A single phenylalanine on a helix of the target, a BrnT family toxin from Gammaproteobacteria, offers an antibody two kinds of contact: a ring for nonpolar side chains and a backbone for hydrogen bonds. The binder is an antibody Fv, with residues numbered sequentially along each chain. All structures and outcomes are computed rather than measured, with each effect judged by comparing the scores of predicted interfaces.

Target sequence: MPVLSLFGLIFEWHDDKFELVHKKRGITLDEVASVFFDSNSLEKEDFGAYSEQRTLIIGMSNQARLLVVVWTQRDETYRIITAFFPTKHQEREYAHARH

Starting design: VH: QVQLVQSGAEVKKPGASVKVSCKAFGYTFTHFYIHWVRQAPGQGLEWVGWIDPNNGDTRYAQKFQGRVTMTRDTSISTAYMELSRLRSDDTAVYYCARLPVTSPYGFQSWGQGTMVTVSS VL: DIQMTQSPSSVSASVGDRVTIACQASQYVVSLYNWYQQRPGKAPQLLIYKAKNLYSGVPSRFSGSGSGTDFTLTINSLQPEDFATYYCQQLTPETATFGGGTKLEIK

Predicted starting complex, target first:
Amino acid sequence: MPVLSLFGLIFEWHDDKFELVHKKRGITLDEVASVFFDSNSLEKEDFGAYSEQRTLIIGMSNQARLLVVVWTQRDETYRIITAFFPTKHQEREYAHARH
Amino acid sequence: QVQLVQSGAEVKKPGASVKVSCKAFGYTFTHFYIHWVRQAPGQGLEWVGWIDPNNGDTRYAQKFQGRVTMTRDTSISTAYMELSRLRSDDTAVYYCARLPVTSPYGFQSWGQGTMVTVSS
Amino acid sequence: DIQMTQSPSSVSASVGDRVTIACQASQYVVSLYNWYQQRPGKAPQLLIYKAKNLYSGVPSRFSGSGSGTDFTLTINSLQPEDFATYYCQQLTPETATFGGGTKLEIK
Repeated sequence: MPVLSLFGLIFEWHDDKFELVHKKRGITLDEVASVFFDSNSLEKEDFGAYSEQRTLIIGMSNQARLLVVVWTQRDETYRIITAFFPTKHQEREYAHARH
Repeated sequence: QVQLVQSGAEVKKPGASVKVSCKAFGYTFTHFYIHWVRQAPGQGLEWVGWIDPNNGDTRYAQKFQGRVTMTRDTSISTAYMELSRLRSDDTAVYYCARLPVTSPYGFQSWGQGTMVTVSS
Repeated sequence: DIQMTQSPSSVSASVGDRVTIACQASQYVVSLYNWYQQRPGKAPQLLIYKAKNLYSGVPSRFSGSGSGTDFTLTINSLQPEDFATYYCQQLTPETATFGGGTKLEIK
């Protein structure tokens, strides 16, 4: 599994998933990583995984757009599962959490 | 456990250079930036810059550009900060610090600080 | 470089008082906003991370708030051990900029 150092932090990314995220949605790993530097981001447990605990983060990227990033913690790394654009409901959740 | 151990206090004359070391323990040295922060006596914290130990890339605060050089030796997990053309107002405690892998995202691990005194 | 303006630079207060410290970034970028407490002769200690979250072991009388470029640290019911210097920090992917600090002194 590839390991990338971005912004002084370590990210893991599945290559097949990364190709889909990048080609289909135009989201780069750099932009995904920048979401972890949003003080206003909203983190919540992702209910879709039995065998590992996943975290969903809704946050502003360094390209001034909201992303949803699904990730899990590994020792010294952030394992990125996937990234996509928020629904309108998720956009509202983010806006309300700012208050 | 993450630990950063710095070199000892230095006394220097104006115009000299100083090189402070920061040895890392308890994590993979090449995976995380080392930041340097200084504090003059009775004054606030001032960010100096960072080094990426993996490739040697650096970023310096504008105030220090041209006078500071950050390097590392990955074989001994040690980062260095060298400040040249020292002035009396460079008298400060110099800290190294590292970000953790996960939340909380902040400088939780600091070196003990290195006092650098610049006087005639 | 982004500048962090912190106010007040010092405050004199009594045990039991409520204290609020403000911090403002010179421009908006996506970034983390943290608060540190520093006692004399010691390295800073993380107090608040990601604007609002208490670091492990920090008493609930501390709270952080704010969004955009404007952030505050509030200490409710000040205790003797809270007399220290406080710093805000903007942490971006590329820089780590501190506010000028607020020295909290006993009245």

In the starting model, the light chain surrounds this phenylalanine, Phe37, and reaches target Ser39, Ser41 and Glu43. The heavy chain covers target Phe7, Gly8 and Ile10, along with Gln73, Glu76 and Tyr78. Binder residues are labelled heavy or light, and each mutant is made from the template, the best design up to that point.

## Light Val30

Light valine 30, which touches target Asp38 and Met60, is mutated to leucine. The mutant is far superior by the score and becomes the template. Leucine keeps both contacts and adds target Ser34, Phe37, Ser61 and Asn62, so its extra length probably fills space that valine leaves open.

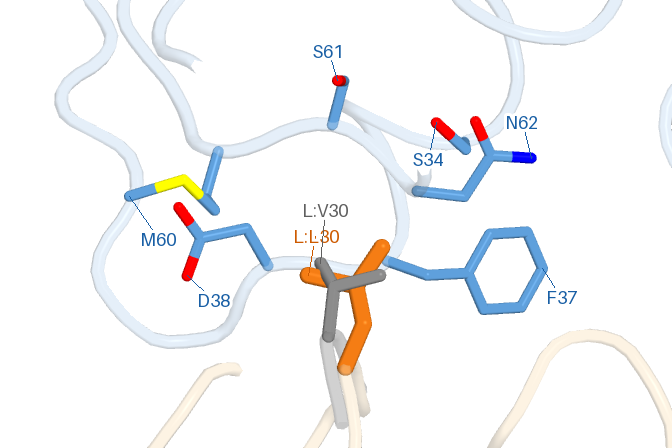
Light valine 30 (gray) to leucine (orange), with target residues in blue, including Ser34, Phe37, Asp38 and Met60. These views use one predicted model apiece and draw its polar contacts as dashes; the discussion ignores those that don't recur across predictions.

## Heavy Phe107

Heavy phenylalanine 107, which has no stable contact with the target, is changed to arginine. This is predicted to improve binding and is carried forward. The pose shifts, and arginine meets target Glu76 through a salt bridge and a backbone hydrogen bond. Heavy Arg98 also pairs with that glutamate as heavy Thr28 releases it, suggesting a benefit from complementary charge.

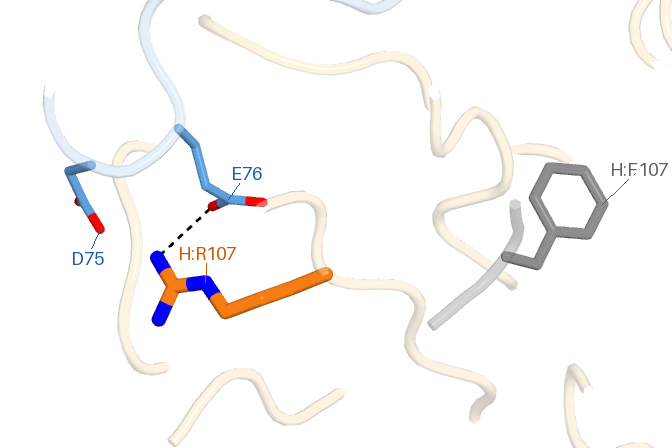
Heavy phenylalanine 107 to arginine near target Asp75 and Glu76, with the old binder superposed on the new pose.

## Heavy Gly106

Mutating heavy glycine 106 to glutamine adds a side chain where the loop only grazes target Glu76. The score is essentially unchanged, and the template stands. Glutamine hydrogen-bonds to the backbone of target Glu76 and touches Tyr78, but the cost of ordering a flexible side chain may cancel these gains.

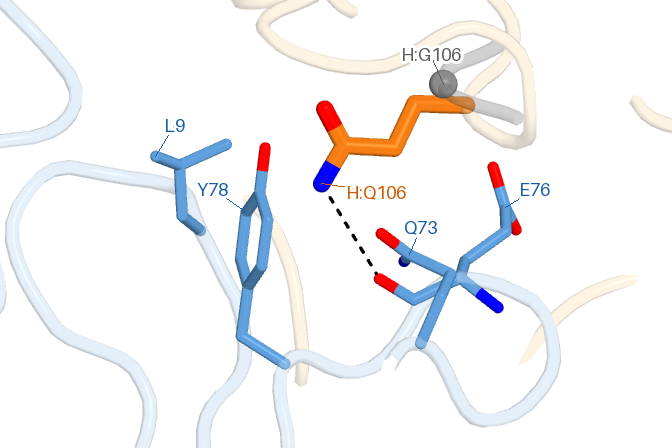
Heavy glycine 106 to glutamine, with target Leu9, Gln73, Glu76 and Tyr78.

## Heavy His31

Heavy histidine 31 lies against target Ile10, and its backbone hydrogen-bonds to target Ser5. With leucine in its place, the mutant is expected to be a much weaker binder. The Ile10 contact survives, but the Ser5 bond goes, as do light-chain backbone bonds to target Phe37 and Ser39. Histidine may help seat the loop, with consequences across the interface.

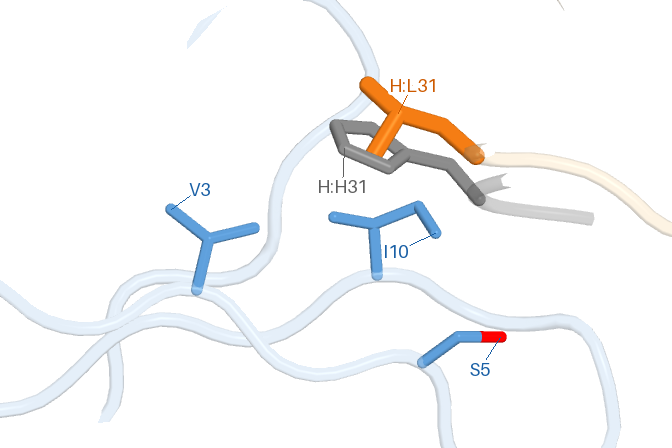
Heavy histidine 31 to leucine beside target Val3, Ser5 and Ile10.

## Light Lys50

The mutation of light lysine 50 to isoleucine replaces the salt-bridge partner of target Glu43. It is predicted to impair binding severely. Isoleucine makes no lasting contact, presumably because it has neither the reach nor the charge to engage the glutamate.

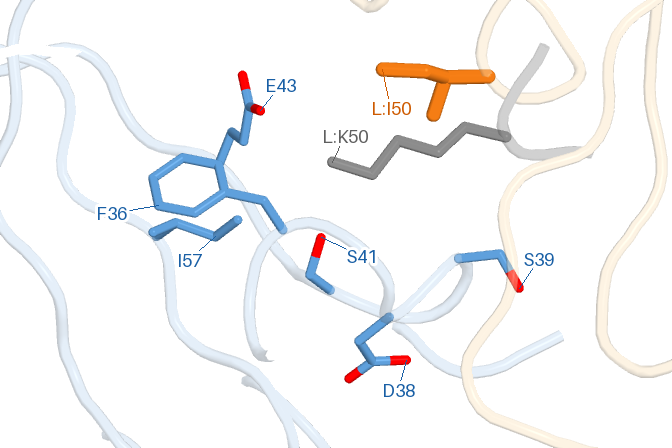
Light lysine 50 to isoleucine, with target residues including Ser39, Ser41 and Glu43.

## Heavy His31 revisited

Heavy histidine 31, in contact with target Ser5 and Ile10, is now changed to tyrosine. By the score, this mutant is inferior. The larger ring touches target Ile10 and Glu76, while the Ser5 bond and the salt bridge of heavy Arg98 disappear. Both replacements lose the Ser5 bond, which supports a role for histidine in positioning the backbone.

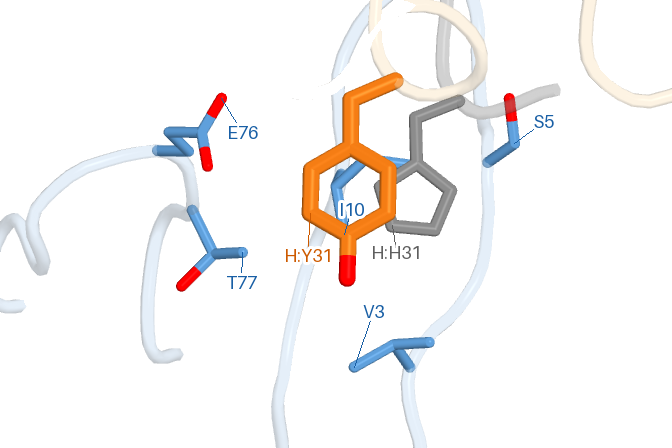
Heavy histidine 31 to tyrosine near target Ser5, Ile10 and Glu76.

## Light Ser31

Light serine 31, whose backbone hydrogen-bonds to target Phe37 and Ser39, is mutated to lysine. A much weaker binder is expected. Those bonds persist, and new ones form elsewhere with target Asp38 and Asn40, although contacts with Ser5 and Met60 are lost. A long side chain may fit poorly here, but the contacts do not explain so large an effect.

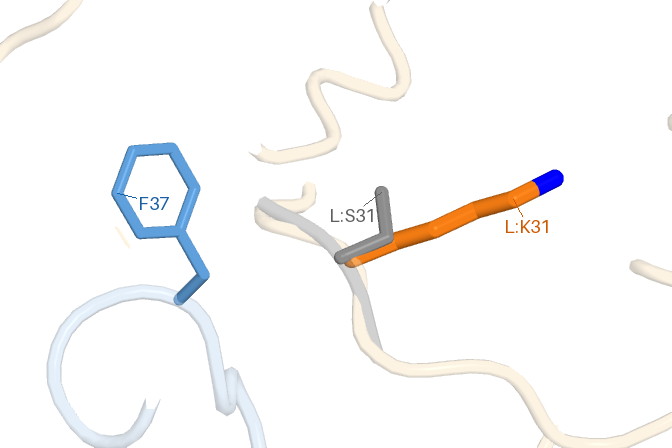
Light serine 31 to lysine beside target Phe37.

## Heavy Gln108

Heavy glutamine 108, which makes no persistent target contact, is changed to histidine. The mutation is predicted to impair binding. Histidine does not engage the target either, but neighbouring heavy Arg107 loses its backbone bond to target Glu76, so the effect may be indirect.

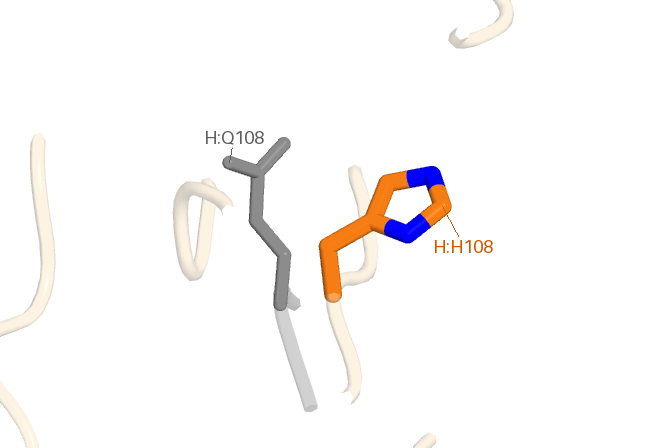
Heavy glutamine 108 to histidine, with no target residue near enough to draw.

## Heavy Arg98

Heavy arginine 98 forms a salt bridge with target Glu76 and is mutated to phenylalanine. The result is inferior by the score. The ring finds no steady partner, and the backbone bonds of heavy His31 and heavy Arg107 to the target are lost. Its rigid bulk may disturb the nearby loops.

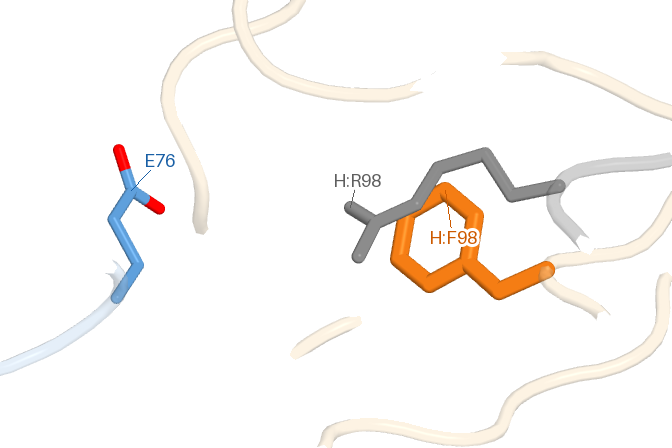
Heavy arginine 98 to phenylalanine near target Glu76.

## Light Ala51

Light alanine 51, which just brushes target Ser39, is changed to phenylalanine. This mutant is expected to be a stronger binder and becomes the template. The ring rests against target Ser39 and Asn40, while light Ser67 in the framework gains backbone bonds to target Asn40 and Arg98. The wider coverage apparently outweighs the loss of a contact with target Met60 and one backbone bond to Phe37.

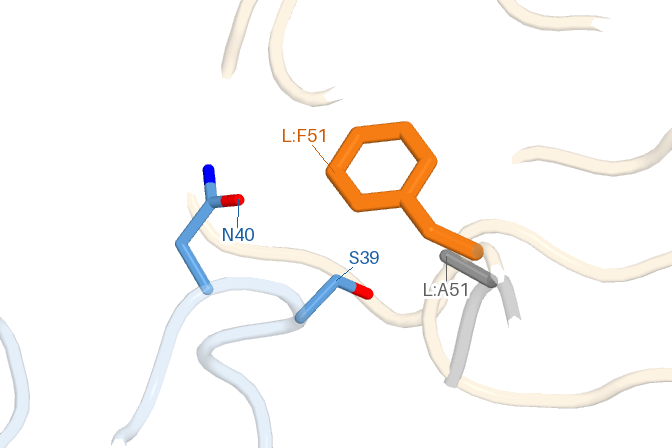
Light alanine 51 to phenylalanine, with target Ser39 and Asn40.

## Light Leu32

Light leucine 32 sits against target Phe37 and is mutated to tyrosine. The mutant is far inferior by the score. Tyrosine only skims target Phe36, Phe37 and Ser39, and light Tyr33 and light Lys50 lose hydrogen bonds to Ser39 and Ser41, respectively. The ring is probably too large for the space leucine occupies.

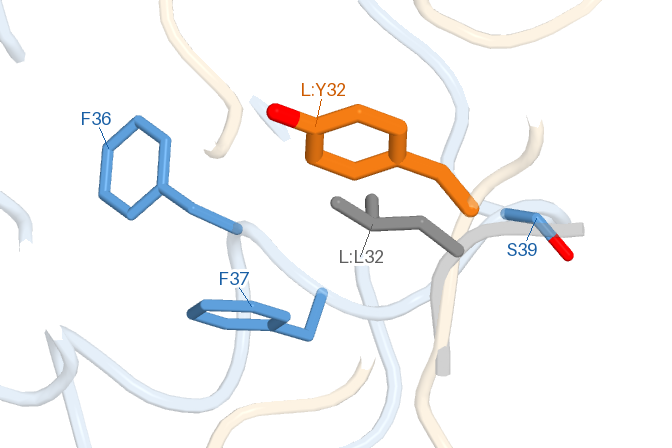
Light leucine 32 to tyrosine beside target Phe36, Phe37 and Ser39.

## Heavy Arg98 revisited

Heavy arginine 98, still paired with target Glu76, is changed to glutamine. Predicted binding hardly moves, and arginine is retained. The salt bridge is gone, but heavy Thr28 and heavy His31 gain hydrogen bonds to the glutamate. This bridge therefore seems dispensable, and the earlier phenylalanine result more likely reflects shape or polarity than lost charge.

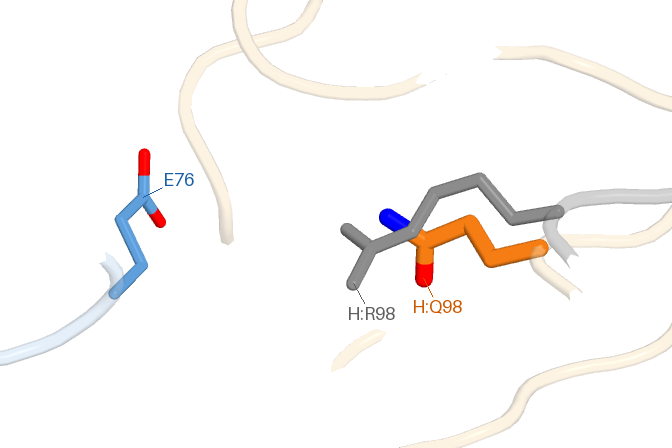
Heavy arginine 98 to glutamine near target Glu76.

## Heavy Arg107

Mutating heavy arginine 107 to leucine replaces the other salt-bridge partner of target Glu76. Here a much weaker binder is expected. Leucine has no stable contact, and heavy Arg98 loses its bridge too. Heavy Thr28 and heavy His31 again bond to the glutamate, but apparently cannot replace both charged partners.

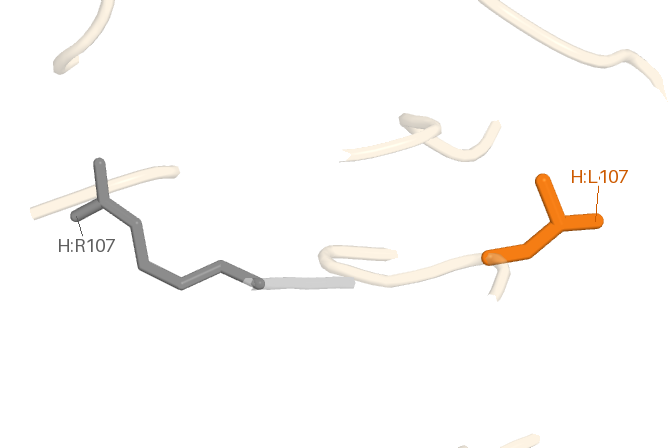
Heavy arginine 107 to leucine, with the old binder superposed on the new pose and no target residue near enough to draw.

## Heavy Tyr33

Heavy tyrosine 33, which covers target Phe7 and Gly8, is changed to asparagine. The mutant is comparable by the score and is not adopted. Only the Gly8 contact remains, suggesting that this ring gains little from touching Phe7.

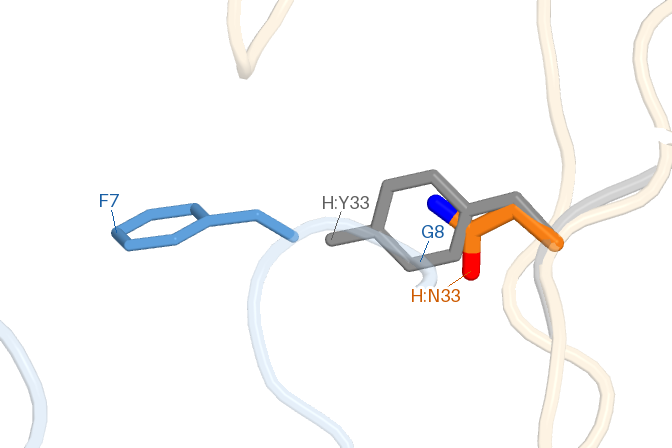
Heavy tyrosine 33 to asparagine, with target Phe7 and Gly8.

## Heavy Tyr105

Heavy tyrosine 105 leans on target Gln73 and is mutated to asparagine. No clear change in binding is predicted, so the template stays. Asparagine hydrogen-bonds to target Gln73 and the backbone of Asp75, and heavy Arg107 gains a salt bridge to that aspartate. These polar contacts may merely repay the cost of displacing water.

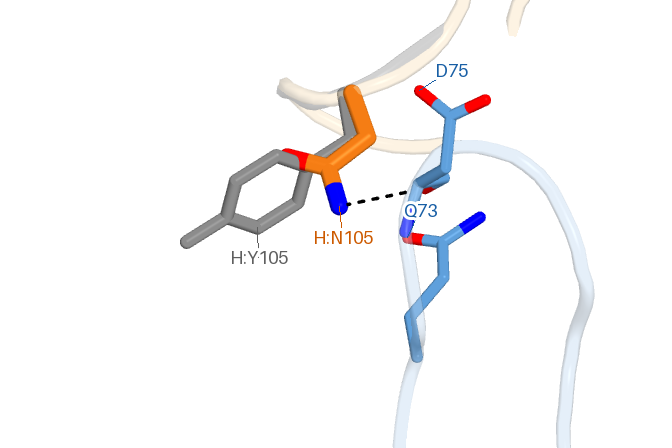
Heavy tyrosine 105 to asparagine beside target Gln73 and Asp75.

## Heavy Thr102

Heavy threonine 102, which touches target Phe36 and hydrogen-bonds to Tyr78, is changed to proline. This is predicted to impair binding. Proline keeps the Phe36 contact and adds target Leu9, but has no hydroxyl for Tyr78. The missing bond or a more constrained backbone could be responsible.

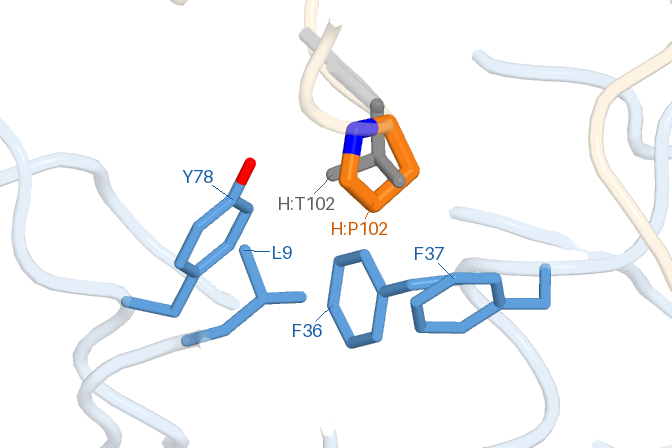
Heavy threonine 102 to proline among target Leu9, Phe36, Phe37 and Tyr78.

## Light Lys50 revisited

In the current template, light lysine 50 touches target Ser39, hydrogen-bonds to Ser41 and pairs with Glu43. Its mutation to leucine gives a design far inferior by the score. Only the Ser39 contact remains, and light Phe51 and light Ser67 lose their hold on target Asn40. As with isoleucine, the likely cause is the absence of a long, positively charged side chain.

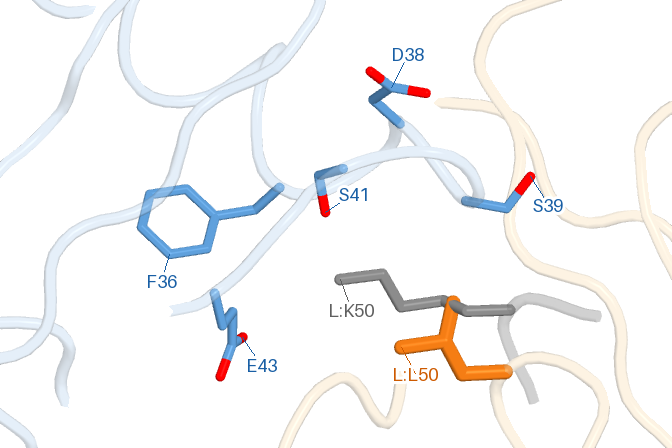
Light lysine 50 to leucine, with target residues including Ser39, Ser41 and Glu43.

## The resulting interface

The best design combines light valine 30 to leucine, heavy phenylalanine 107 to arginine and light alanine 51 to phenylalanine. It is far superior to the start by the score, and its interface is predicted with confidence.

Final design: VH: QVQLVQSGAEVKKPGASVKVSCKAFGYTFTHFYIHWVRQAPGQGLEWVGWIDPNNGDTRYAQKFQGRVTMTRDTSISTAYMELSRLRSDDTAVYYCARLPVTSPYGRQSWGQGTMVTVSS VL: DIQMTQSPSSVSASVGDRVTIACQASQYVLSLYNWYQQRPGKAPQLLIYKFKNLYSGVPSRFSGSGSGTDFTLTINSLQPEDFATYYCQQLTPETATFGGGTKLEIK

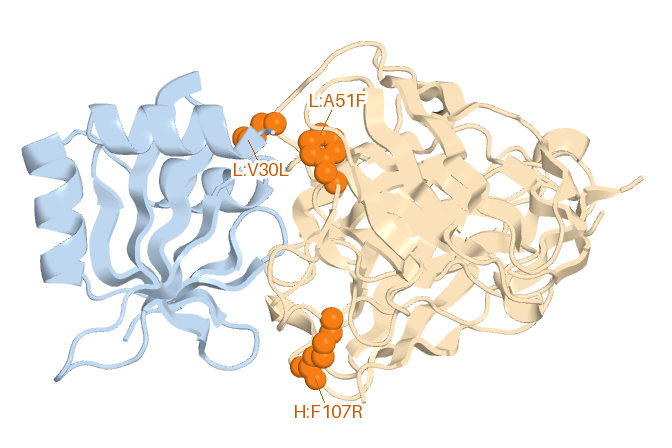
The final complex, with the target pale blue, the binder pale orange and the side chains that differ from the start as orange spheres.

Around target Phe37, the predictions favor closely fitted side chains: leucine at light 30 and 32, with serine between them. They also favor phenylalanine at light 51, over target Ser39 and Asn40. The two target glutamates are best met by positive charges, Glu43 by light Lys50 and Glu76 by heavy Arg107. Heavy His31 near target Ser5 and heavy Thr102 at target Tyr78 are preferred to the replacements tried.

The predictions disfavor nonpolar residues at light 50 or heavy 107, lysine at light 31, tyrosine at light 32, phenylalanine at heavy 98 and histidine at heavy 108. Heavy 33, 98, 105 and 106 each accept an amide side chain with little predicted effect, even where it adds hydrogen bonds. What the models reward at this site is a snug nonpolar fit along the Phe37 segment and a charged partner for each of the two glutamates.